Student: The target is a DUF1353 domain-containing protein from Fusobacterium: MPELDEFNLKYYDGKDFVLEKDYRYMVGEKLIHIPAGFKCDLASVPRVFRNIINTYGDHTKAAVIHDFLYRNGNKIGVTRKEADKVFLAVMKEQGVGFFKRQLMYRAVRTFGMFAYKED

The starting nanobody, numbered sequentially along its chain, is: QVQLQESGGGLVQPGGSLRLSCAASGRSGRTIEDGWFRQAPGKGREFVASILWSVGITDYTDSVKGRFTISRDNAKNTMYLQMNNLKPEDTATYYCARTEDDYGDRSEEYYQHWGQGTQVTVSS

Predicted starting complex, target first:
């Protein structure tokens, strides 16, 4: 339904994840299209949550989309607030539990300004 | 500067429906979010619903979830609030608002532009 492609993420060089295929996700009224080869360092999430976010789990799709939007969102008209709301919405759609998704969302709302690319 | 104009308010019986419109005109900065607030007599202004400009993700206060639907037509620079299954508790002056602030949440102080309000009265 909101996912249009299979999610193909591979662990790369011991610290990064790479999408092996294009990944398209419909959220709200916007199609988010992440091209194959996108390297996900997940730097958009505060350091205190890195042990959770670097482990593959129910949050991973949302984290990759969020990382993409933090680096590229301004170029496609998606603001930091919008990227953070997308993060929350995708986590909910992917079945992330209420407390985990709220905690991670609040973390990016509070600390994400240091990671979002304005240019 | 942007000007916001509400319309569509009125008197309706419980269980009825109304559709509010908020037309925007003039120049504004980068629009981030449009929303609806309401104020009942003797109460403060409270958040009802909002829609993010680019992604279209919506937010609703709990008391209206499943009954109210916010939407927009970007070509007409107009936002709507479809209100179904109206209750006497929904009686209030309804205001549309627009923010250009990337920082903030449901609070009215983060919205810079406001309409004049339209009255919705739900009564037998």
């Amino acid at each position: 339904m909101p996912e249009l492609d299979e999610f193909n993420l591979k662990y790369y060089d011991g610290k990064d994840f790479v999408l092996e295929k294009d990944y398209r996700y419909m959220v709200g009224e916007k199609l988010i299209h992440i091209p194959a080869g996108f390297k996900c360092d997940l730097a958009s999430v505060p350091r205190v949550f890195r042990n959770i976010i670097n482990t593959y789990g129910d949050h991973t799709k949302a984290a990759v989309i969020h990382d993409f939007l933090y680096r590229n969102g301004n170029k496609i008209g998606v603001t930091r607030k919008e990227a953070d709301k997308v993060f929350l919405a995708v986590m909910k759609e992917q079945g992330v539990g209420f407390f985990k998704r709220q905690l991670m969302y609040r973390a990016v709302r509070t600390f994400g300004m240091f990671a979002y690319k304005e240019d | 500067q942007v000007q916001l104009q509400e319309s569509g308010g009125g008197l309706v019986q419980p269980g009825g429906s109304l559709r509010l419109s908020c037309a925007a005109s003039g120049r504004s900065g980068r629009t981030i979010e449009d929303g609806w607030f309401r104020q009942a007599p003797g109460k403060g202004r409270e958040f009802v619903a909002s829609i993010l400009w680019s992604v279209g993700i919506t937010d609703y206060t709990d008391s209206v979830k499943g009954r109210f639907t916010i939407s927009r037509d970007n070509a007409k620079n107009t936002m709507y609030l479809q209100m179904n299954n109206l209750k006497p508790e929904d009686t209030a002056t309804y205001y549309c608002a627009r923010t250009e602030d990337d920082y903030g949440d449901r609070s009215e102080e983060y919205y810079q532009h406001w309409g004049q309000g339209t009255q919705v009265t739900v009564s037998s």

Tutor: Every structure and binding effect here is predicted rather than measured.

Student: What should the binder edits E33D/D59H do to target engagement?

Tutor: Probably weaken it greatly, with no reliable pose. In the parent, E33 forms a salt bridge with target K81, while D59 only grazes target K85. The shorter aspartate may not reach its partner, though either edit could be responsible.

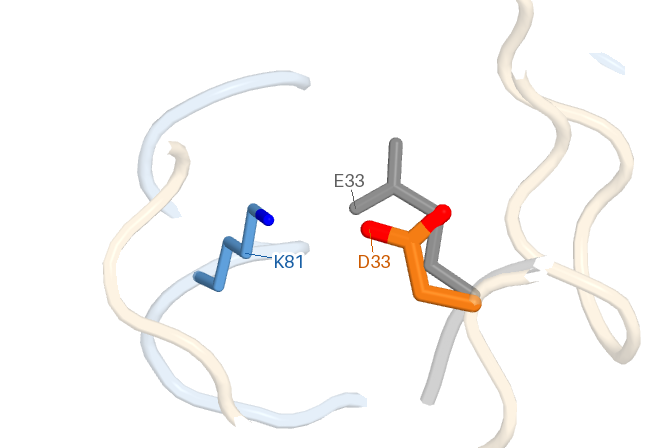
E33D is overlaid on the parent's pose near target K81, with the old side chain gray, the new orange and the target blue. Only one of the repeated predictions is pictured each time, with dashes for its possible hydrogen bonds; the text goes by what most predictions agree on, which may be fewer bonds.

Student: Does I57L/Y103Q bind more tightly than the parent?

Tutor: Yes, it is predicted to, and it becomes the parent. In CDR2, L57 keeps isoleucine's contacts with target V27, K85 and V86 and adds G28 and A89. CDR3 position 103 stays peripheral, so leucine's fit on this largely nonpolar patch is the likelier cause.

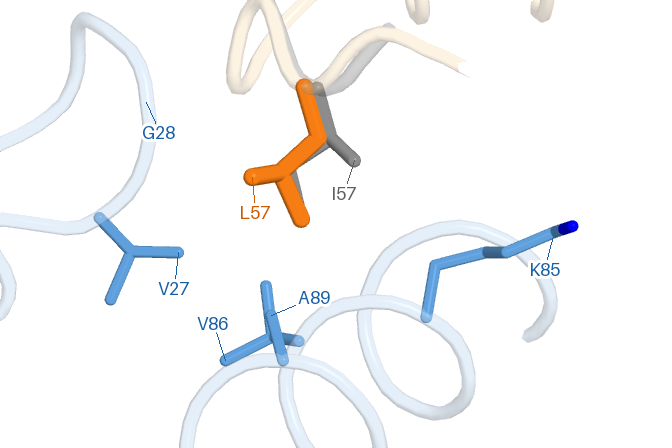
I57L is shown with target V27, G28, K85, V86 and A89.

Student: With L52Y/D101W, does the binder hold on any differently?

Tutor: Yes, its predicted hold is far weaker, with no dependable placement. CDR2's L52 lies against target E82 and K85, and CDR3's D101 skims target K81. The larger aromatics may crowd that helix.

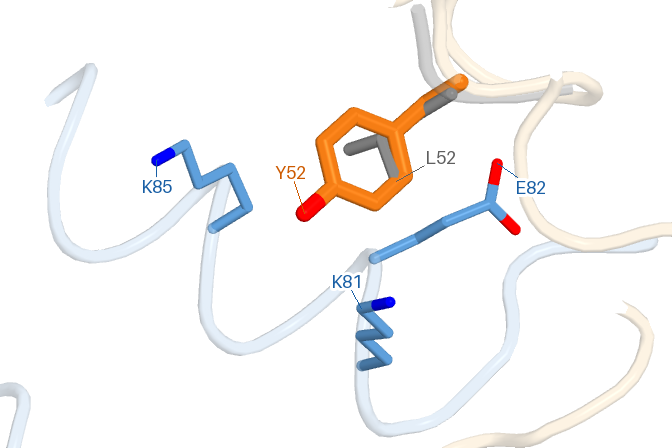
L52Y is shown with target K81, E82 and K85.

Student: What do you expect from L52I/D59W/D101Q?

Tutor: Probably much weaker engagement, without a convincing pose. Isoleucine branches closer to the backbone than leucine and might sit poorly against target E82 and K85. The other edits replace marginal contacts but could also contribute.

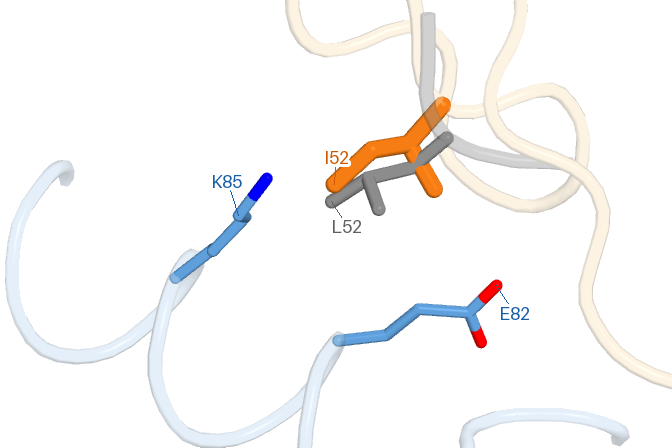
L52I is shown with target E82 and K85.

Student: Does R30H/L52F/G56F tighten binding?

Tutor: No, predicted binding is far weaker and the pose uncertain. CDR1's R30 hydrogen-bonds to target N74 and rests on T79, which histidine may not manage. Phenylalanines could also crowd the target, at E82 and K85 beside binder L52, or at G28 and E29 beside binder G56.

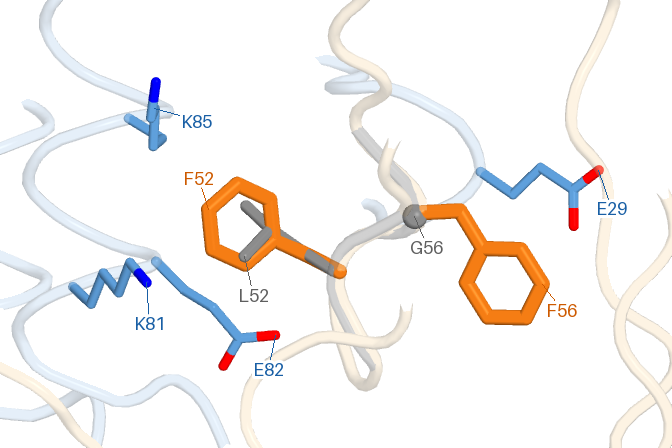
L52F/G56F is shown with target E29, K81, E82 and K85.

Student: Does swapping in I32V/E33Q/S54Y change the hold?

Tutor: Yes, the modelled hold is much poorer. Binder V32 still touches target T79 and K81, but neutral Q33 loses the salt bridge. Y54 trades a hydrogen bond to target G77's backbone for packing against K30, I76 and V78, while binder V55 and L57 lose some contacts. Lost charge and added bulk may both matter.

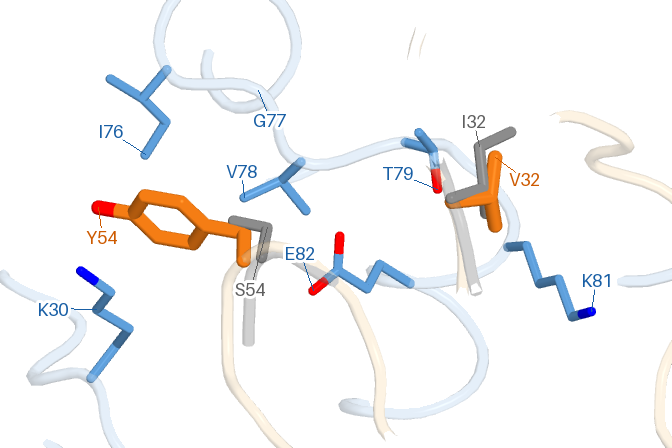
I32V/S54Y is shown with target K30, I76, V78, T79 and K81.

Student: How should S54D/D102G affect engagement?

Tutor: It probably falls sharply, and no trustworthy pose emerges. CDR3's D102 forms a salt bridge with target R80 and hydrogen bonds to T79 and K81's backbone, all through a side chain glycine lacks. D54 may also repel target E82.

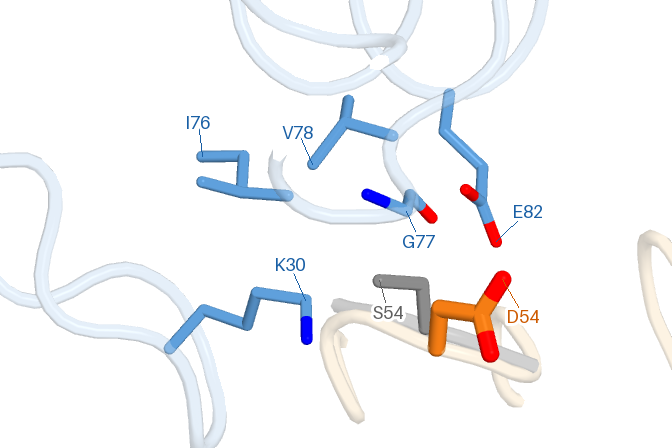
S54D is shown with target K30, G77 and E82.

Student: Is R30S/V55K a tighter binder than the parent?

Tutor: No, it is predicted to be far weaker, with no settled pose. CDR2's V55 nestles among target K30, V78, E82 and V86, where burying a lysine could be costly. Serine is probably also too short to keep binder R30's contacts.

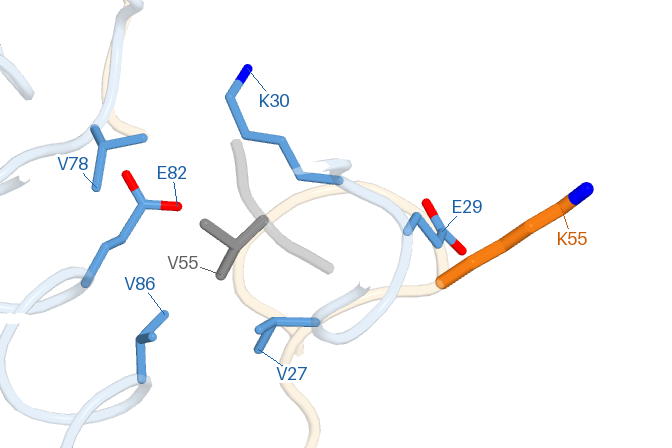
V55K is overlaid on the parent's pose near target K30, V78, E82 and V86.

Student: Does S54N/V55F hold on differently?

Tutor: Yes, it is expected to hold better, and becomes the parent. F55 keeps valine's packing partners and adds target V27 and I32, suggesting a hydrophobic pocket with room for a ring. N54 hydrogen-bonds to target E82 through its side chain, giving up serine's bond to target G77. Binder R30 and E33 gain salt bridges to target E82 and K85 respectively, though D102 loses its bridge to target R80. The two edits' contributions cannot be separated.

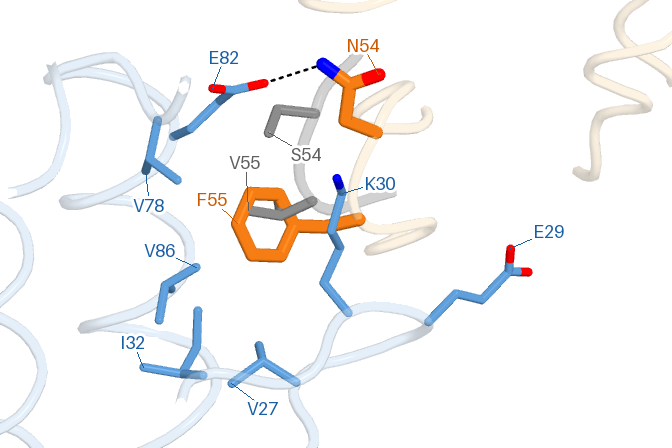
S54N/V55F is shown with target V27, I32, V78, E82 and V86.

Student: What is the prediction for T31P/D34M?

Tutor: Probably weaker engagement. Neither CDR1 position contacts the target consistently, before or after. Binder N54 loses its hydrogen bond to target E82, so the effect may be indirect, through loop shape.

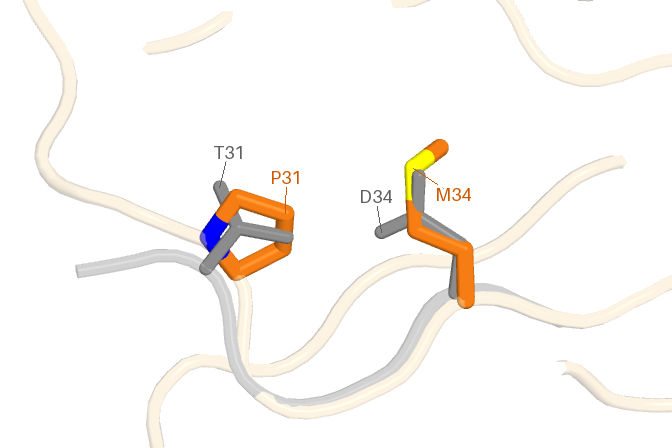
T31P/D34M is shown with no target residue close enough to draw.

Student: Does E33W/F55P/D102R bind more tightly?

Tutor: No, computed binding is far weaker, with no credible pose. Tryptophan cannot make E33's salt bridges to target K81 and K85, and proline lacks both F55's aromatic ring and its backbone NH. R102 would bring positive charge toward target R80, K81 and R109.

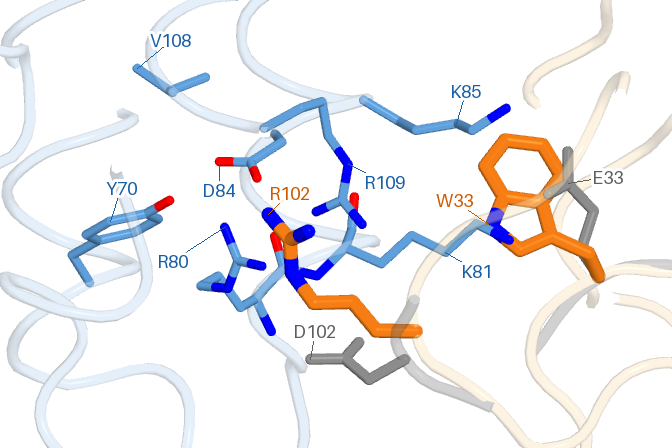
E33W/D102R is overlaid on the parent's pose near target R80, K81, K85 and R109.

Student: If we swap in I32Y/D34M, does the hold change?

Tutor: Not really; it is predicted to be about the same, so the parent stays. Binder Y32 loses isoleucine's faint contacts with target T79 and K81, and M34 makes no steady ones. Binder T31 replaces R30 and N54 in bonding to target E82, and D101's backbone bonds to target K81. Gains and losses may cancel.

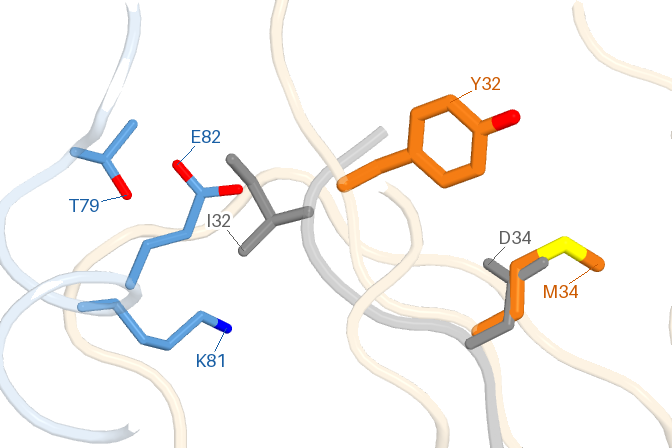
I32Y/D34M is shown with target T79, K81 and E82.

Student: What should R30F/D102Q/G104D do?

Tutor: Probably weaken engagement. F30 rests on target T79 but loses arginine's bonds to target G77 and E82. Q102 keeps hydrogen bonds to target K81 and R109 but loses those to T79 and R80. A new salt bridge from D104 to target R106 apparently cannot compensate.

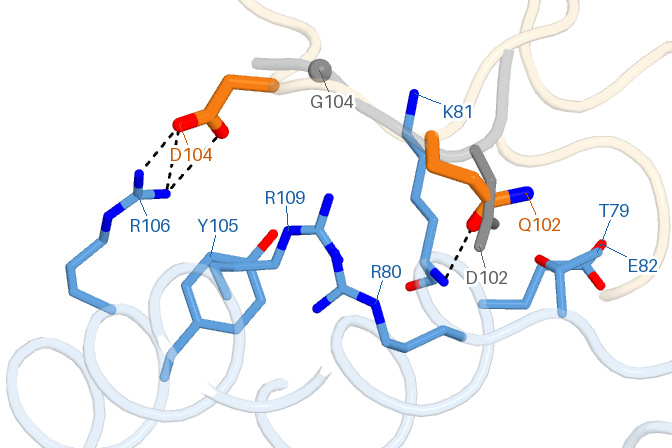
D102Q/G104D is shown with target T79, R80, K81, R106 and R109.

Student: Does T31P/I32Y/N54Q bind more tightly than the parent?

Tutor: Yes, in the prediction, and all three edits carry forward. The longer Q54 keeps the hydrogen bond to target E82 and adds others to K30 and G77's backbone. P31 now sits against target T79 and E82, while Y32 has no steady contact and binder R30 loses its bonds to target G77 and E82. T31P and I32Y each bring no gain alongside D34M, which points toward glutamine's reach, though the combination may matter.

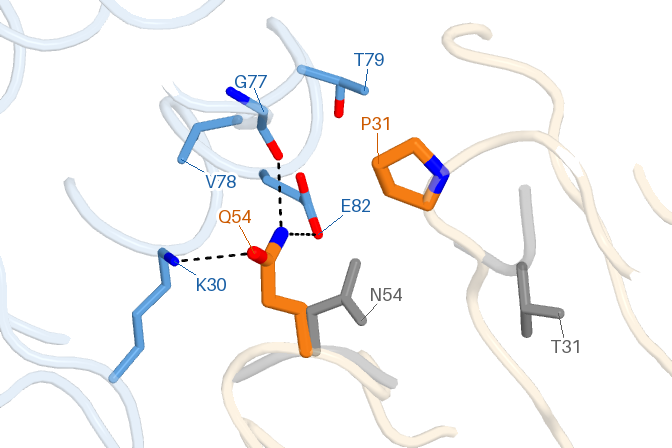
T31P/N54Q is shown with target K30, G77, T79 and E82.

Student: Does Q54S/D102Y alter the hold?

Tutor: Yes, the predicted hold drops steeply, leaving the pose unresolved. Serine probably cannot span target K30, G77 and E82 as Q54 does, but earlier parents tolerate it. Suspicion therefore falls more on bulky tyrosine replacing D102 beside target T79, R80 and K81.

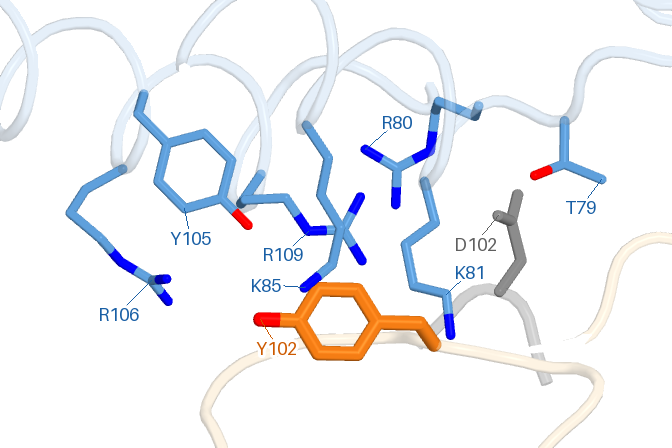
D102Y is overlaid on the parent's pose near target T79, R80, K81 and R109.

Student: What would S50R/F55Y/D102F mean for engagement?

Tutor: Probably a large loss, with no reliable placement. CDR2's S50 only brushes target K85, which arginine could repel. Y55 would put a hydroxyl among target V27, I32, V78 and V86, and F102 cannot make aspartate's side-chain hydrogen bonds.

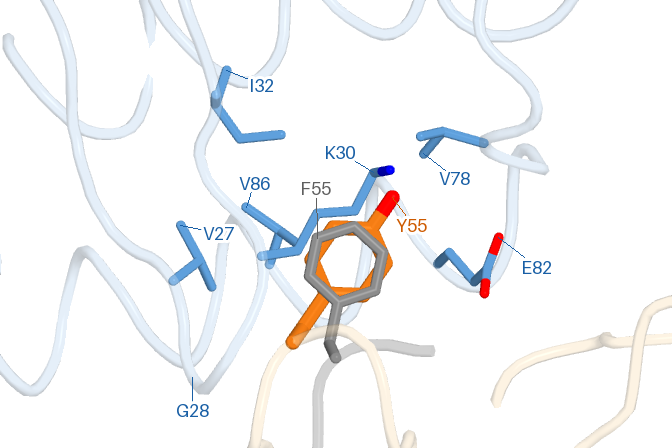
F55Y is overlaid on the parent's pose near target V27, I32, V78 and V86.

Student: Is binding tighter with P31T/F55G?

Tutor: No, it is modelled as far weaker, without a clear pose. Threonine may forfeit P31's packing against target T79 and E82, but earlier parents carry it. Glycine emptying the pocket that F55 fills is the more plausible cause.

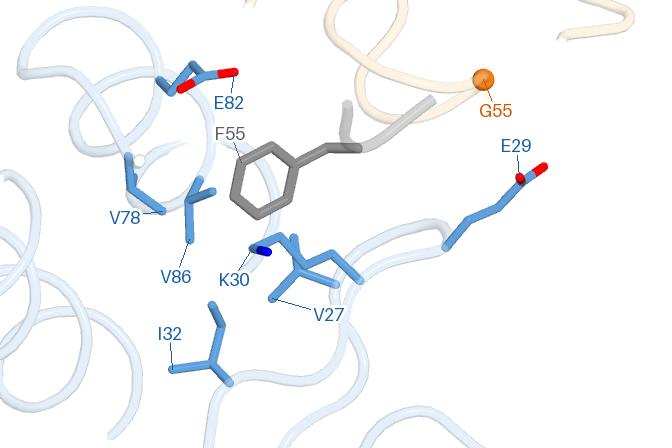
F55G is overlaid on the parent's pose near target V27, I32, V78 and V86.

Student: Does the binder hold on differently with S50T/D101F?

Tutor: Yes, it is expected to hold less well, so the parent stays. T50 loses serine's slight contact with target K85, while F101 keeps the backbone hydrogen bond to target K81. Neighbouring D102 exchanges its hydrogen bond to target T79 for a salt bridge with R80. These shifts do not clearly explain the loss.

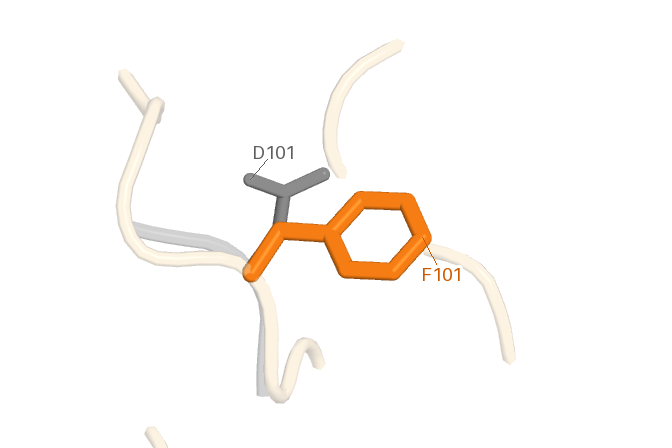
D101F is shown with no target residue close enough to draw.

Student: Which design is best overall?

Tutor: The one carrying T31P/I32Y/S54Q/V55F/I57L/Y103Q, which has a confidently modelled interface and is predicted to bind far better than the start: QVQLQESGGGLVQPGGSLRLSCAASGRSGRPYEDGWFRQAPGKGREFVASILWQFGLTDYTDSVKGRFTISRDNAKNTMYLQMNNLKPEDTATYYCARTEDDQGDRSEEYYQHWGQGTQVTVSS

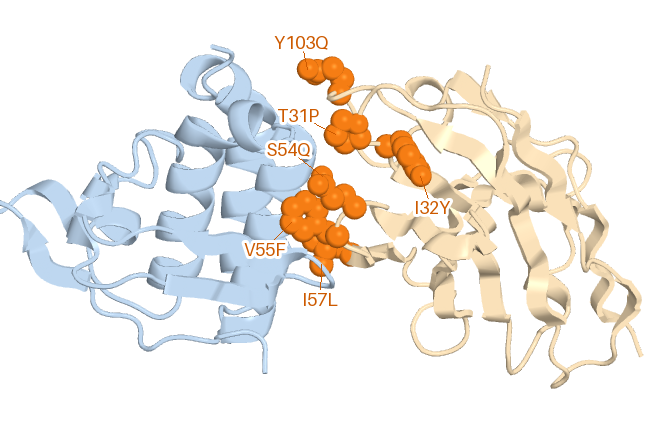
The final complex shows the target in pale blue, the binder in pale orange and side chains that differ from the start as orange spheres.

Student: So what does this target want from a binder?

Tutor: The predictions favor a hydrophobic CDR2 centre: phenylalanine at 55 among target V27, I32, V78 and V86, leucine at 57 reaching target A89, and leucine at 52 against target E82 and K85. Beside these, they favor glutamine at 54 linking target K30, G77 and E82, accompanied by proline at 31.

They also favor acids facing the target's basic residues: E33 pairing with target K81 and K85, and D102 fitting against target T79, R80 and K81. Binder R72 and D105 add salt bridges to target E29 and R106 respectively, though no trial tests them.

Designs fare worse when they replace E33, L52 or D102, or put lysine, proline, tyrosine or glycine at 55. Every trial combines edits, so those individual warnings remain inferences.